Nanobody edits against an Actinomycetes carrier domain-containing protein

The nanobody covered a mostly helical surface of a carrier domain-containing protein from Actinomycetes. Stretches near the two ends of the target chain met there, presenting small hydrophobic side chains among charged and polar ones. Nothing here was measured: the structures were computed, and every stated effect on binding came from a calculated assessment of the interface.

Target sequence: MSENDRVLVDALTDLVRRTAYQICGEQPGVPQPEQLSDLDSFSVVQVLLELEKSTELMLLEELGSFRGSTFEELAENIVEIARDRNATPELAGRVRDLASSDQAPSA

Starting nanobody: DVQLVESGGGVVQPGGSLRLSCVASGYTLRFAALGWYRQAPGKEREKVAHIRANGRTDYADSAKGRFTISRDESKNTVYLQMNSLRPEDTAAYYCRALGFSENSDYWGQGTLVTVSS

A model of the two together, with the target as the first chain:
Amino acid sequence: MSENDRVLVDALTDLVRRTAYQICGEQPGVPQPEQLSDLDSFSVVQVLLELEKSTELMLLEELGSFRGSTFEELAENIVEIARDRNATPELAGRVRDLASSDQAPSA
Amino acid sequence: DVQLVESGGGVVQPGGSLRLSCVASGYTLRFAALGWYRQAPGKEREKVAHIRANGRTDYADSAKGRFTISRDESKNTVYLQMNSLRPEDTAAYYCRALGFSENSDYWGQGTLVTVSS
């Protein structure tokens, strides 16, 4: 993994975590997760679907064999998928755009 | 478009302290990996300290226990606090910002630190 890929993984880990918080927060009685493995299978699928929209990668198709338990491990696999598809520049651009839109109000 | 500007260098006696600053413009530091590197005359540039977006730090053996890297996202600034300075620390010090892609590796122009009696 390159130094740039590590920076991208750190940013994607934040996106994954926030997406998991959103999906779990929409469900009455579901606690905020500390890691990916805290989610049930339905919630994981919803997180992946939301991430497919954000990253424009086919994550459900590509992550069939994923066995990781942490948000960082999922982010690492997303970067691997992008690399295998020669789509790392596009992923980096999407992540950058999402980070900018989440940032500060003008005041 | 992206600029990194170092400041805080100067001449200091052995055992002294300096605080280096690096201000970024044209680039948000929120997710960047940030670092300080140095180059002494006749030597290759070497890492001194790194700080990742998640706050994890990494130091060269020569800096451990004496130097501290930190960041202030609200000011787009990274700092290097250098204590217990030695003549061997004499070098040009460079700020580095590393982003998401190979084209996102930026360097400052450097600030000179001289440690002499």

Residues are numbered sequentially along each chain, without an antibody numbering scheme, and all edits were to the binder. Both chains had an arginine at position 96, so watch which is meant. The starting design served as the current lead until a variant displaced it.

In round 1, Thr28Met + Leu98Met was predicted to bind more weakly. Binder Thr28, in CDR1, had made no steady contact, while Leu98, in CDR3, had packed against target Glu3 and Val7. A flexible methionine may have fitted there less well, but the variant could not be placed reliably, leaving its contacts unknown.

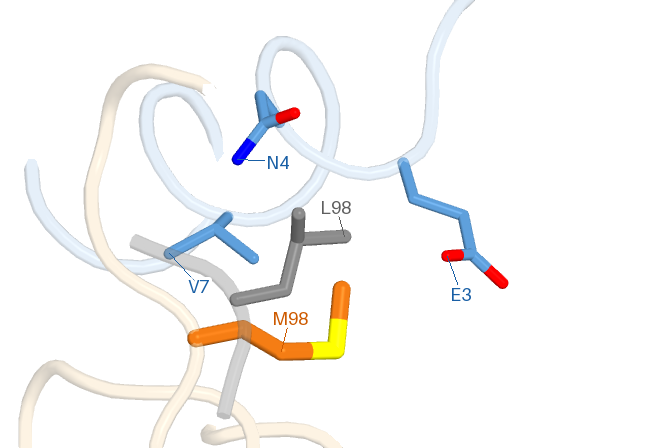
Leu98Met is shown near target Glu3, Asn4 and Val7, with the old side chain gray, the new one orange and target residues blue. Each close-up shows one of several predicted models, with close polar atoms joined by dashes; only those that persist from model to model count as bonds in the text.

Round 2 tried Phe100Tyr + Glu102Asp, and computed binding went down. In CDR3, binder Glu102 had only grazed target Asn4, but Phe100 had rested on target Val7, Leu8, Ala11, Ala92, Val95 and Arg96. A hydroxyl could be costly on that largely nonpolar patch, though no dependable pose emerged to show it.

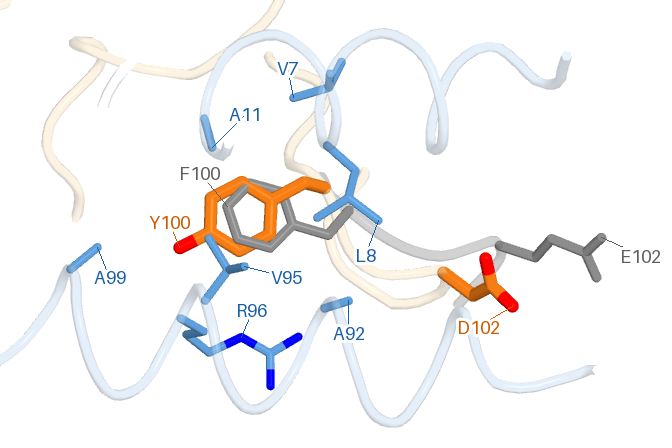
Phe100Tyr + Glu102Asp is shown with target Val7, Leu8, Ala11, Ala92, Val95, Arg96 and Ala99.

Phe31Tyr + Phe100Tyr, in round 3, came out behind in the prediction, again with an uncertain pose. Binder Phe31, in CDR1, had packed on target Ala11, Asp14 and Ala99. The shared Phe100Tyr edit was a natural suspect, but it was never tested alone.

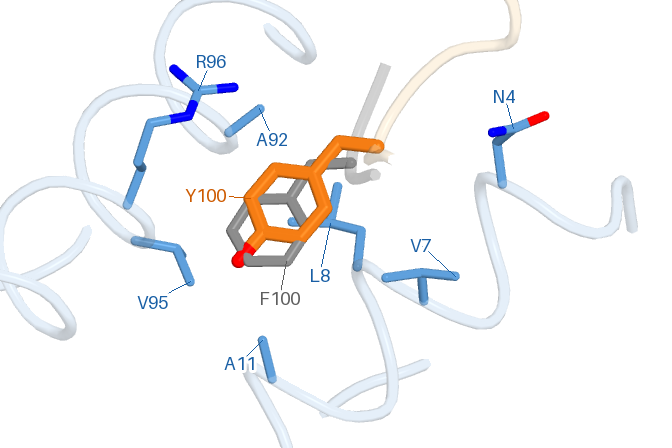
Phe100Tyr is shown among target residues including Val7, Leu8 and Val95.

With Ala53Val + Phe100Leu in round 4, the modelled interaction got stronger, and the pair entered the current lead. In CDR2, binder Val53 packed on target Asp10, which alanine had hardly reached. Leu100 kept target Val7, Leu8 and Arg96 but gave up Ala11, Ala92 and Val95. Binder Phe31 also stopped packing on target Asp14, as did binder Arg52 on target Arg6. Fit may have mattered more than the extent of contact, though neither edit could be credited separately.

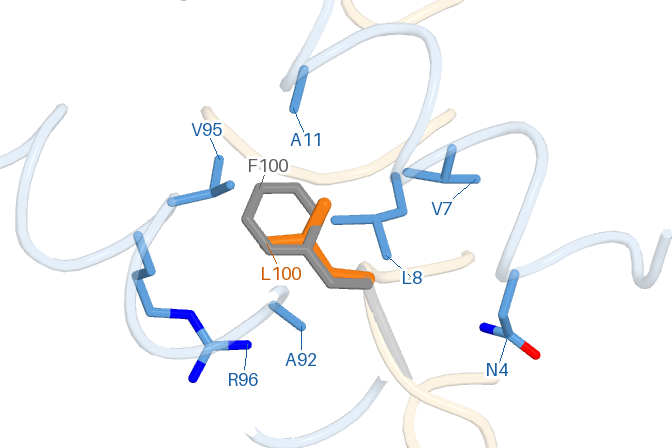
Phe100Leu is shown among target residues including Val7, Leu8 and Arg96.

Round 5 made the single edit Leu100Gln, which was expected to reduce affinity sharply. Leucine's packing on target Val7, Leu8 and Arg96 gave way to no trustworthy pose. Glutamine is similar in size but polar, so this patch probably needed a hydrophobic partner.

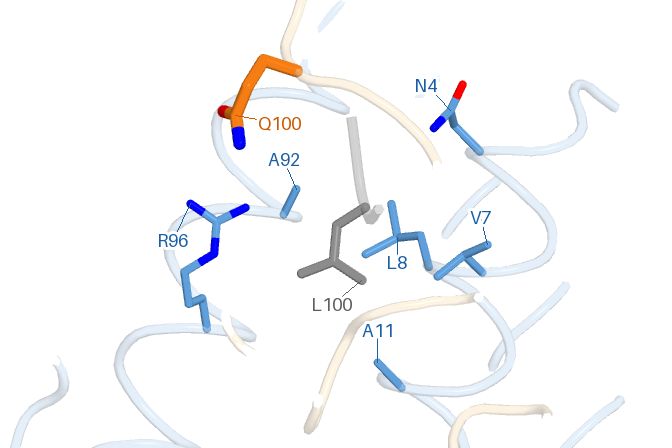
Leu100Gln, laid onto the earlier design's pose, is shown with target residues including Val7, Leu8 and Arg96.

In round 6, Asn54Arg + Leu98Phe weakened the modelled interaction. Binder Asn54, in CDR2, had brushed target Asp10, and Leu98 had lain against target Glu3 and Val7. Arginine might seem suited to an acidic neighbor, but both replacements added bulk, and without a reliable pose the cause stayed open.

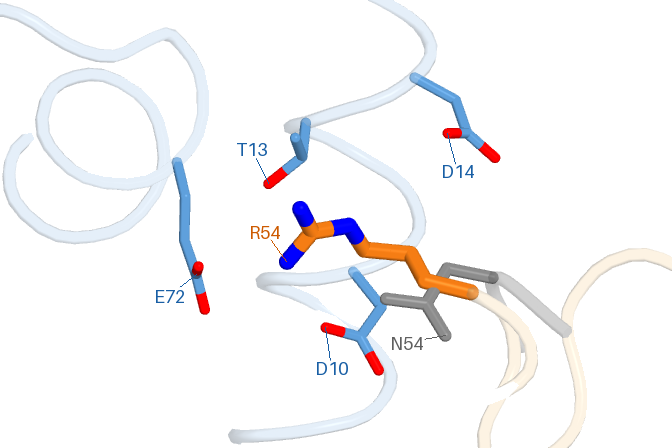
Asn54Arg is shown near target Asp10, Thr13, Asp14 and Glu72.

Computed binding fell steeply in round 7 with Ala32Ser + Arg96Tyr. Binder Ala32, in CDR1, had scarcely touched target Val7, whereas binder Arg96, in CDR3, had formed a salt bridge with target Glu3. Removing that positive charge was a plausible cause, although the edits came together and the variant's placement was uncertain.

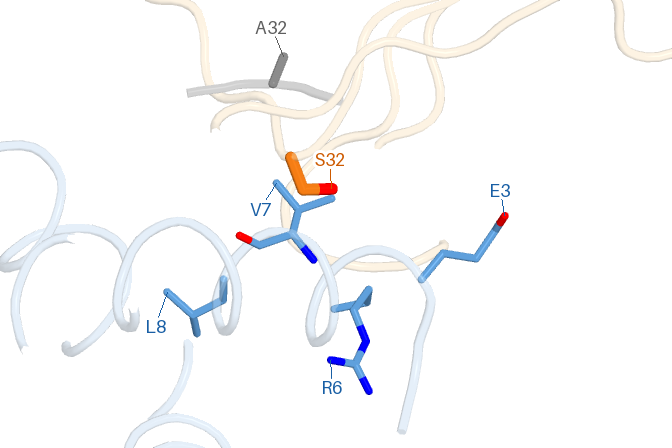
Ala32Ser, laid onto the earlier design's pose, is shown with target Glu3, Arg6, Val7 and Leu8.

Ser104Tyr, in round 8, left predicted affinity about the same and was not kept. This CDR3 position went from grazing target Asn4 to a backbone hydrogen bond with it. Such a bond needs no particular side chain, so the ring apparently added little.

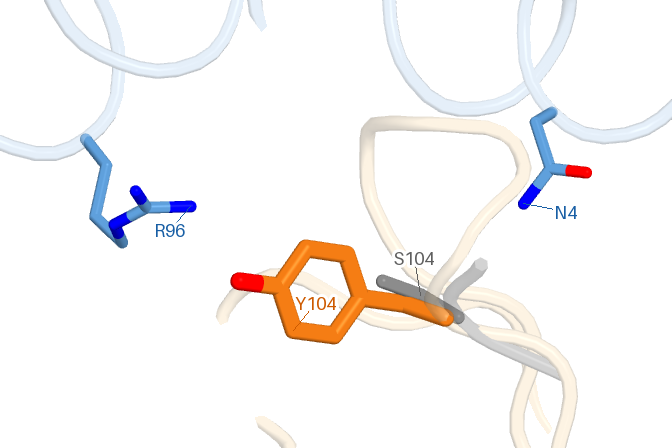
Ser104Tyr is shown near target Asn4 and Arg96.

Round 9 introduced Phe31Leu, which was expected to enhance affinity and joined the current lead. Binder Phe31 had by then packed only on target Ala99, while leucine reached both Ala99 and Arg96. The smaller, branched side chain probably settled better against the nonpolar stem of that arginine.

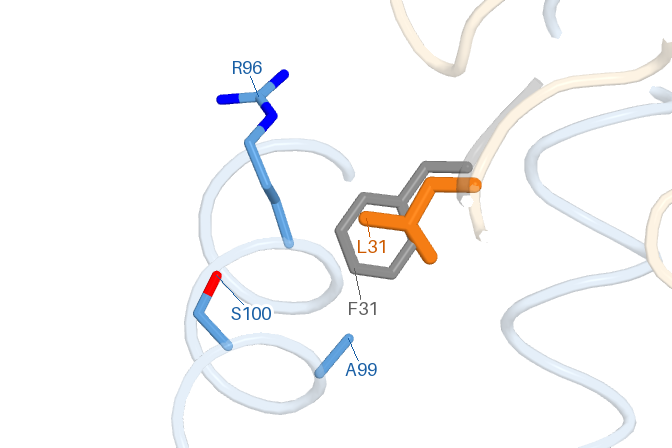
Phe31Leu is shown with target Arg96, Ala99 and Ser100.

In round 10, Arg30Leu + Gly99Ser came out far behind in the prediction. Binder Arg30, in CDR1, had packed on target Ala99 and hydrogen-bonded to its backbone, while Gly99, in CDR3, had made a backbone hydrogen bond to target Asn4. Leucine's side chain cannot replace arginine's bond, which may explain the drop, but no reliable pose was found and neither edit was isolated.

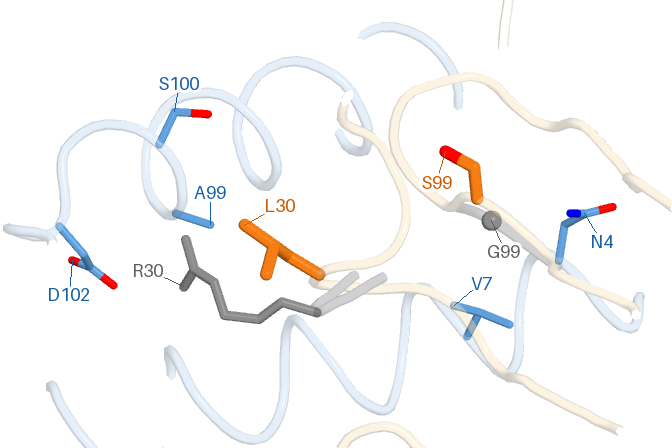
Arg30Leu + Gly99Ser, laid onto the earlier design's pose, is shown with target Asn4, Val7, Ala99, Ser100 and Asp102.

Leu98Ile + Ser101Asp, in round 11, was predicted to bind more tightly and became the current lead. Binder Ile98 retained target Glu3 and Val7 and added packing on Asn4. Nearby in CDR3, Asp101 kept serine's backbone hydrogen bond to target Asn4 and turned its hydrogen bond with target Arg96 into a salt bridge. Better shape, complementary charge or both could have been responsible.

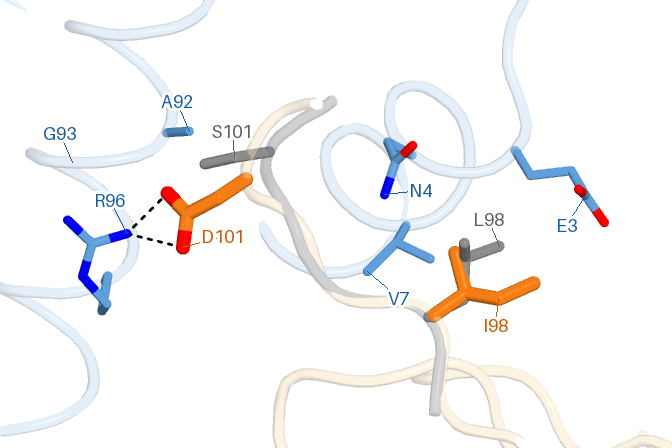
Leu98Ile + Ser101Asp is shown with target residues including Glu3, Asn4, Val7 and Arg96.

Computed binding went down with Glu102Phe in round 12. Old and new side chains alike made only glancing contact with target Asn4, so the contacts did not explain the loss.

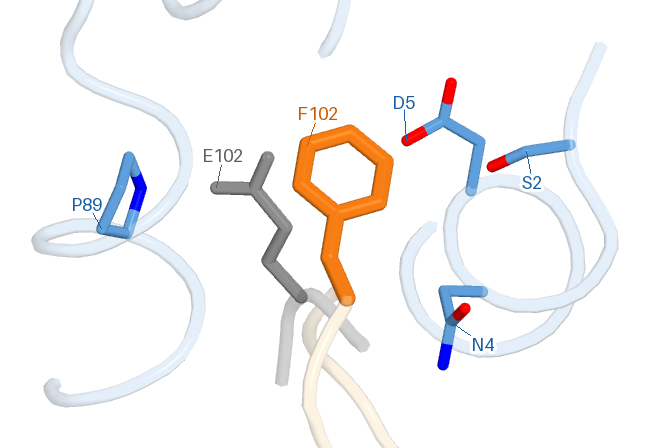
Glu102Phe is shown near target Ser2, Asn4, Asp5 and Pro89.

Round 13 paired Thr28Pro + Gly99Leu, with essentially no change in predicted binding, and the current lead stayed. Binder position 28 still lacked a steady contact, Leu99 preserved the backbone hydrogen bond to target Asn4, and binder Val53 gained packing on target Ala11. Glycine was apparently not essential at 99, which pointed tentatively toward Arg30Leu as the problem in round 10.

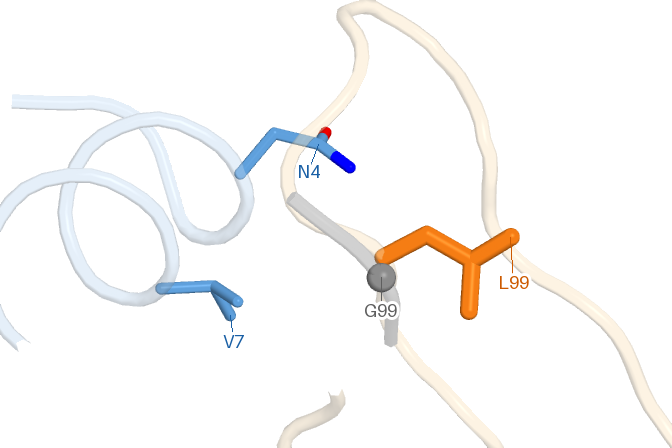
Gly99Leu is shown beside target Asn4 and Val7.

For Ala32Tyr + Asn54Leu in round 14, the modelled interaction got weaker. Binder Tyr32 lost alanine's faint touch on target Val7. Asn54 had by then packed on target Asp10, and leucine extended that packing to Thr13. A nonpolar group beside an aspartate, or a bulky ring at 32, may have outweighed the added contact.

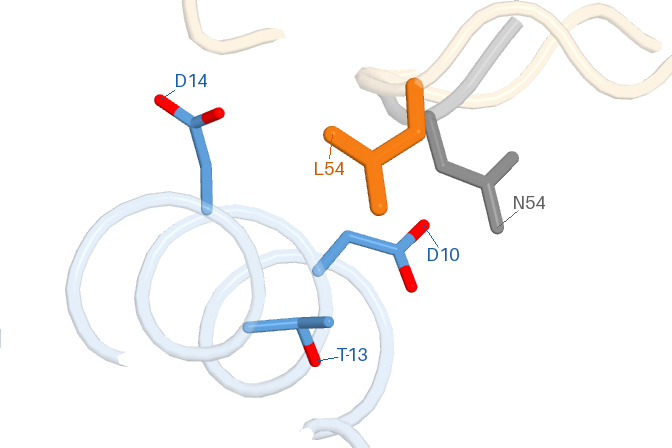
Asn54Leu is shown with target Asp10, Thr13 and Asp14.

Thr28Pro alone, in round 15, came out about level in the prediction and was not adopted. Proline just reached target Arg96, where threonine had made no steady contact. Binder Gly26 gained a backbone hydrogen bond to that arginine, Tyr27 packed on it, and Leu100 reached target Val95. Binder Asp101 lost its salt bridge to target Arg96, however, so gains and loss may have cancelled.

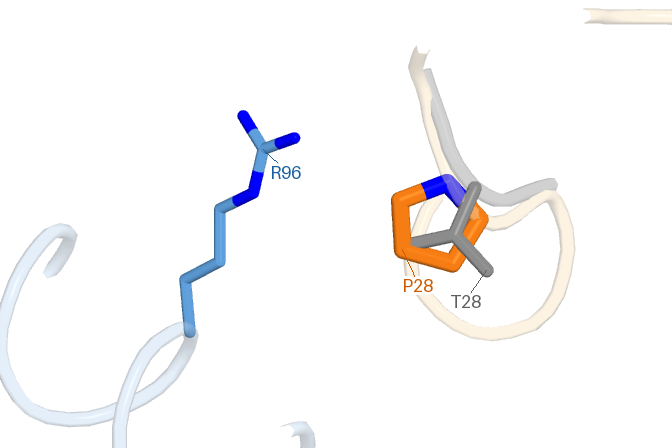
Thr28Pro is shown near target Arg96.

In round 16, Ile98Leu + Gly99Leu was expected to reduce affinity. Binder Leu98 held only target Glu3, losing Asn4 and Val7, while Leu99 kept its backbone bond to Asn4. Binder Val53 gained target Ala11, but Arg52 lost its salt bridge to target Glu72. Because Gly99Leu had been tolerated in round 13, losing isoleucine was the likelier cause, though the combination might have mattered.

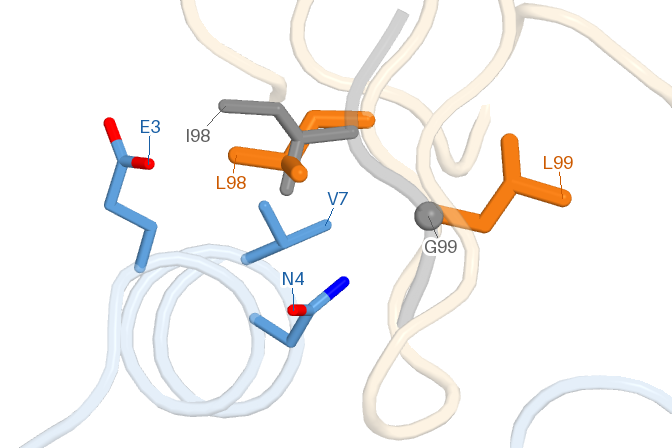
Ile98Leu + Gly99Leu is shown with target Glu3, Asn4 and Val7.

The best design overall was the one from round 11, carrying Phe31Leu + Ala53Val + Leu98Ile + Phe100Leu + Ser101Asp. It was predicted to bind far more tightly than the starting nanobody, with moderate confidence in its modelled interface.

Final nanobody: DVQLVESGGGVVQPGGSLRLSCVASGYTLRLAALGWYRQAPGKEREKVAHIRVNGRTDYADSAKGRFTISRDESKNTVYLQMNSLRPEDTAAYYCRAIGLDENSDYWGQGTLVTVSS

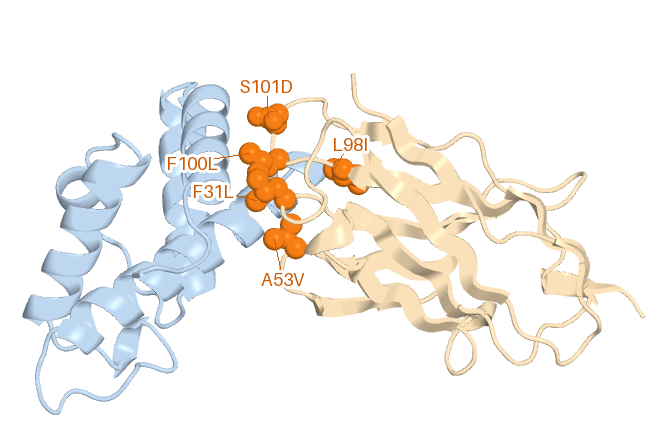
The whole final complex is shown with the target pale blue, the binder pale orange and side chains that differ from the start as orange spheres.

For this target, the predictions favored branched, nonpolar side chains at the packing sites. Binder Leu100 covered target Val7, Leu8 and Arg96, Leu31 met target Arg96 and Ala99, Ile98 lay along target Glu3, Asn4 and Val7, and Val53 rested on target Asp10. Around these, the favored design matched charges: binder Arg96 with target Glu3, binder Arg52 with target Asp10 and Glu72 (despite the like charge of target Arg6 nearby), and binder Asp101 with target Arg96. Binder Arg30 hydrogen-bonded to the backbone of target Ala99, and binder positions 99, 101 and 104 made backbone hydrogen bonds with target Asn4.

The predictions argued most directly against polar glutamine at binder position 100 and phenylalanine at 102. With less certainty, since those edits came in pairs, they also discouraged removing binder Arg30 or Arg96, placing tyrosine at 31, 32 or 100, using methionine or phenylalanine at 98, and replacing Asn54 with arginine or leucine.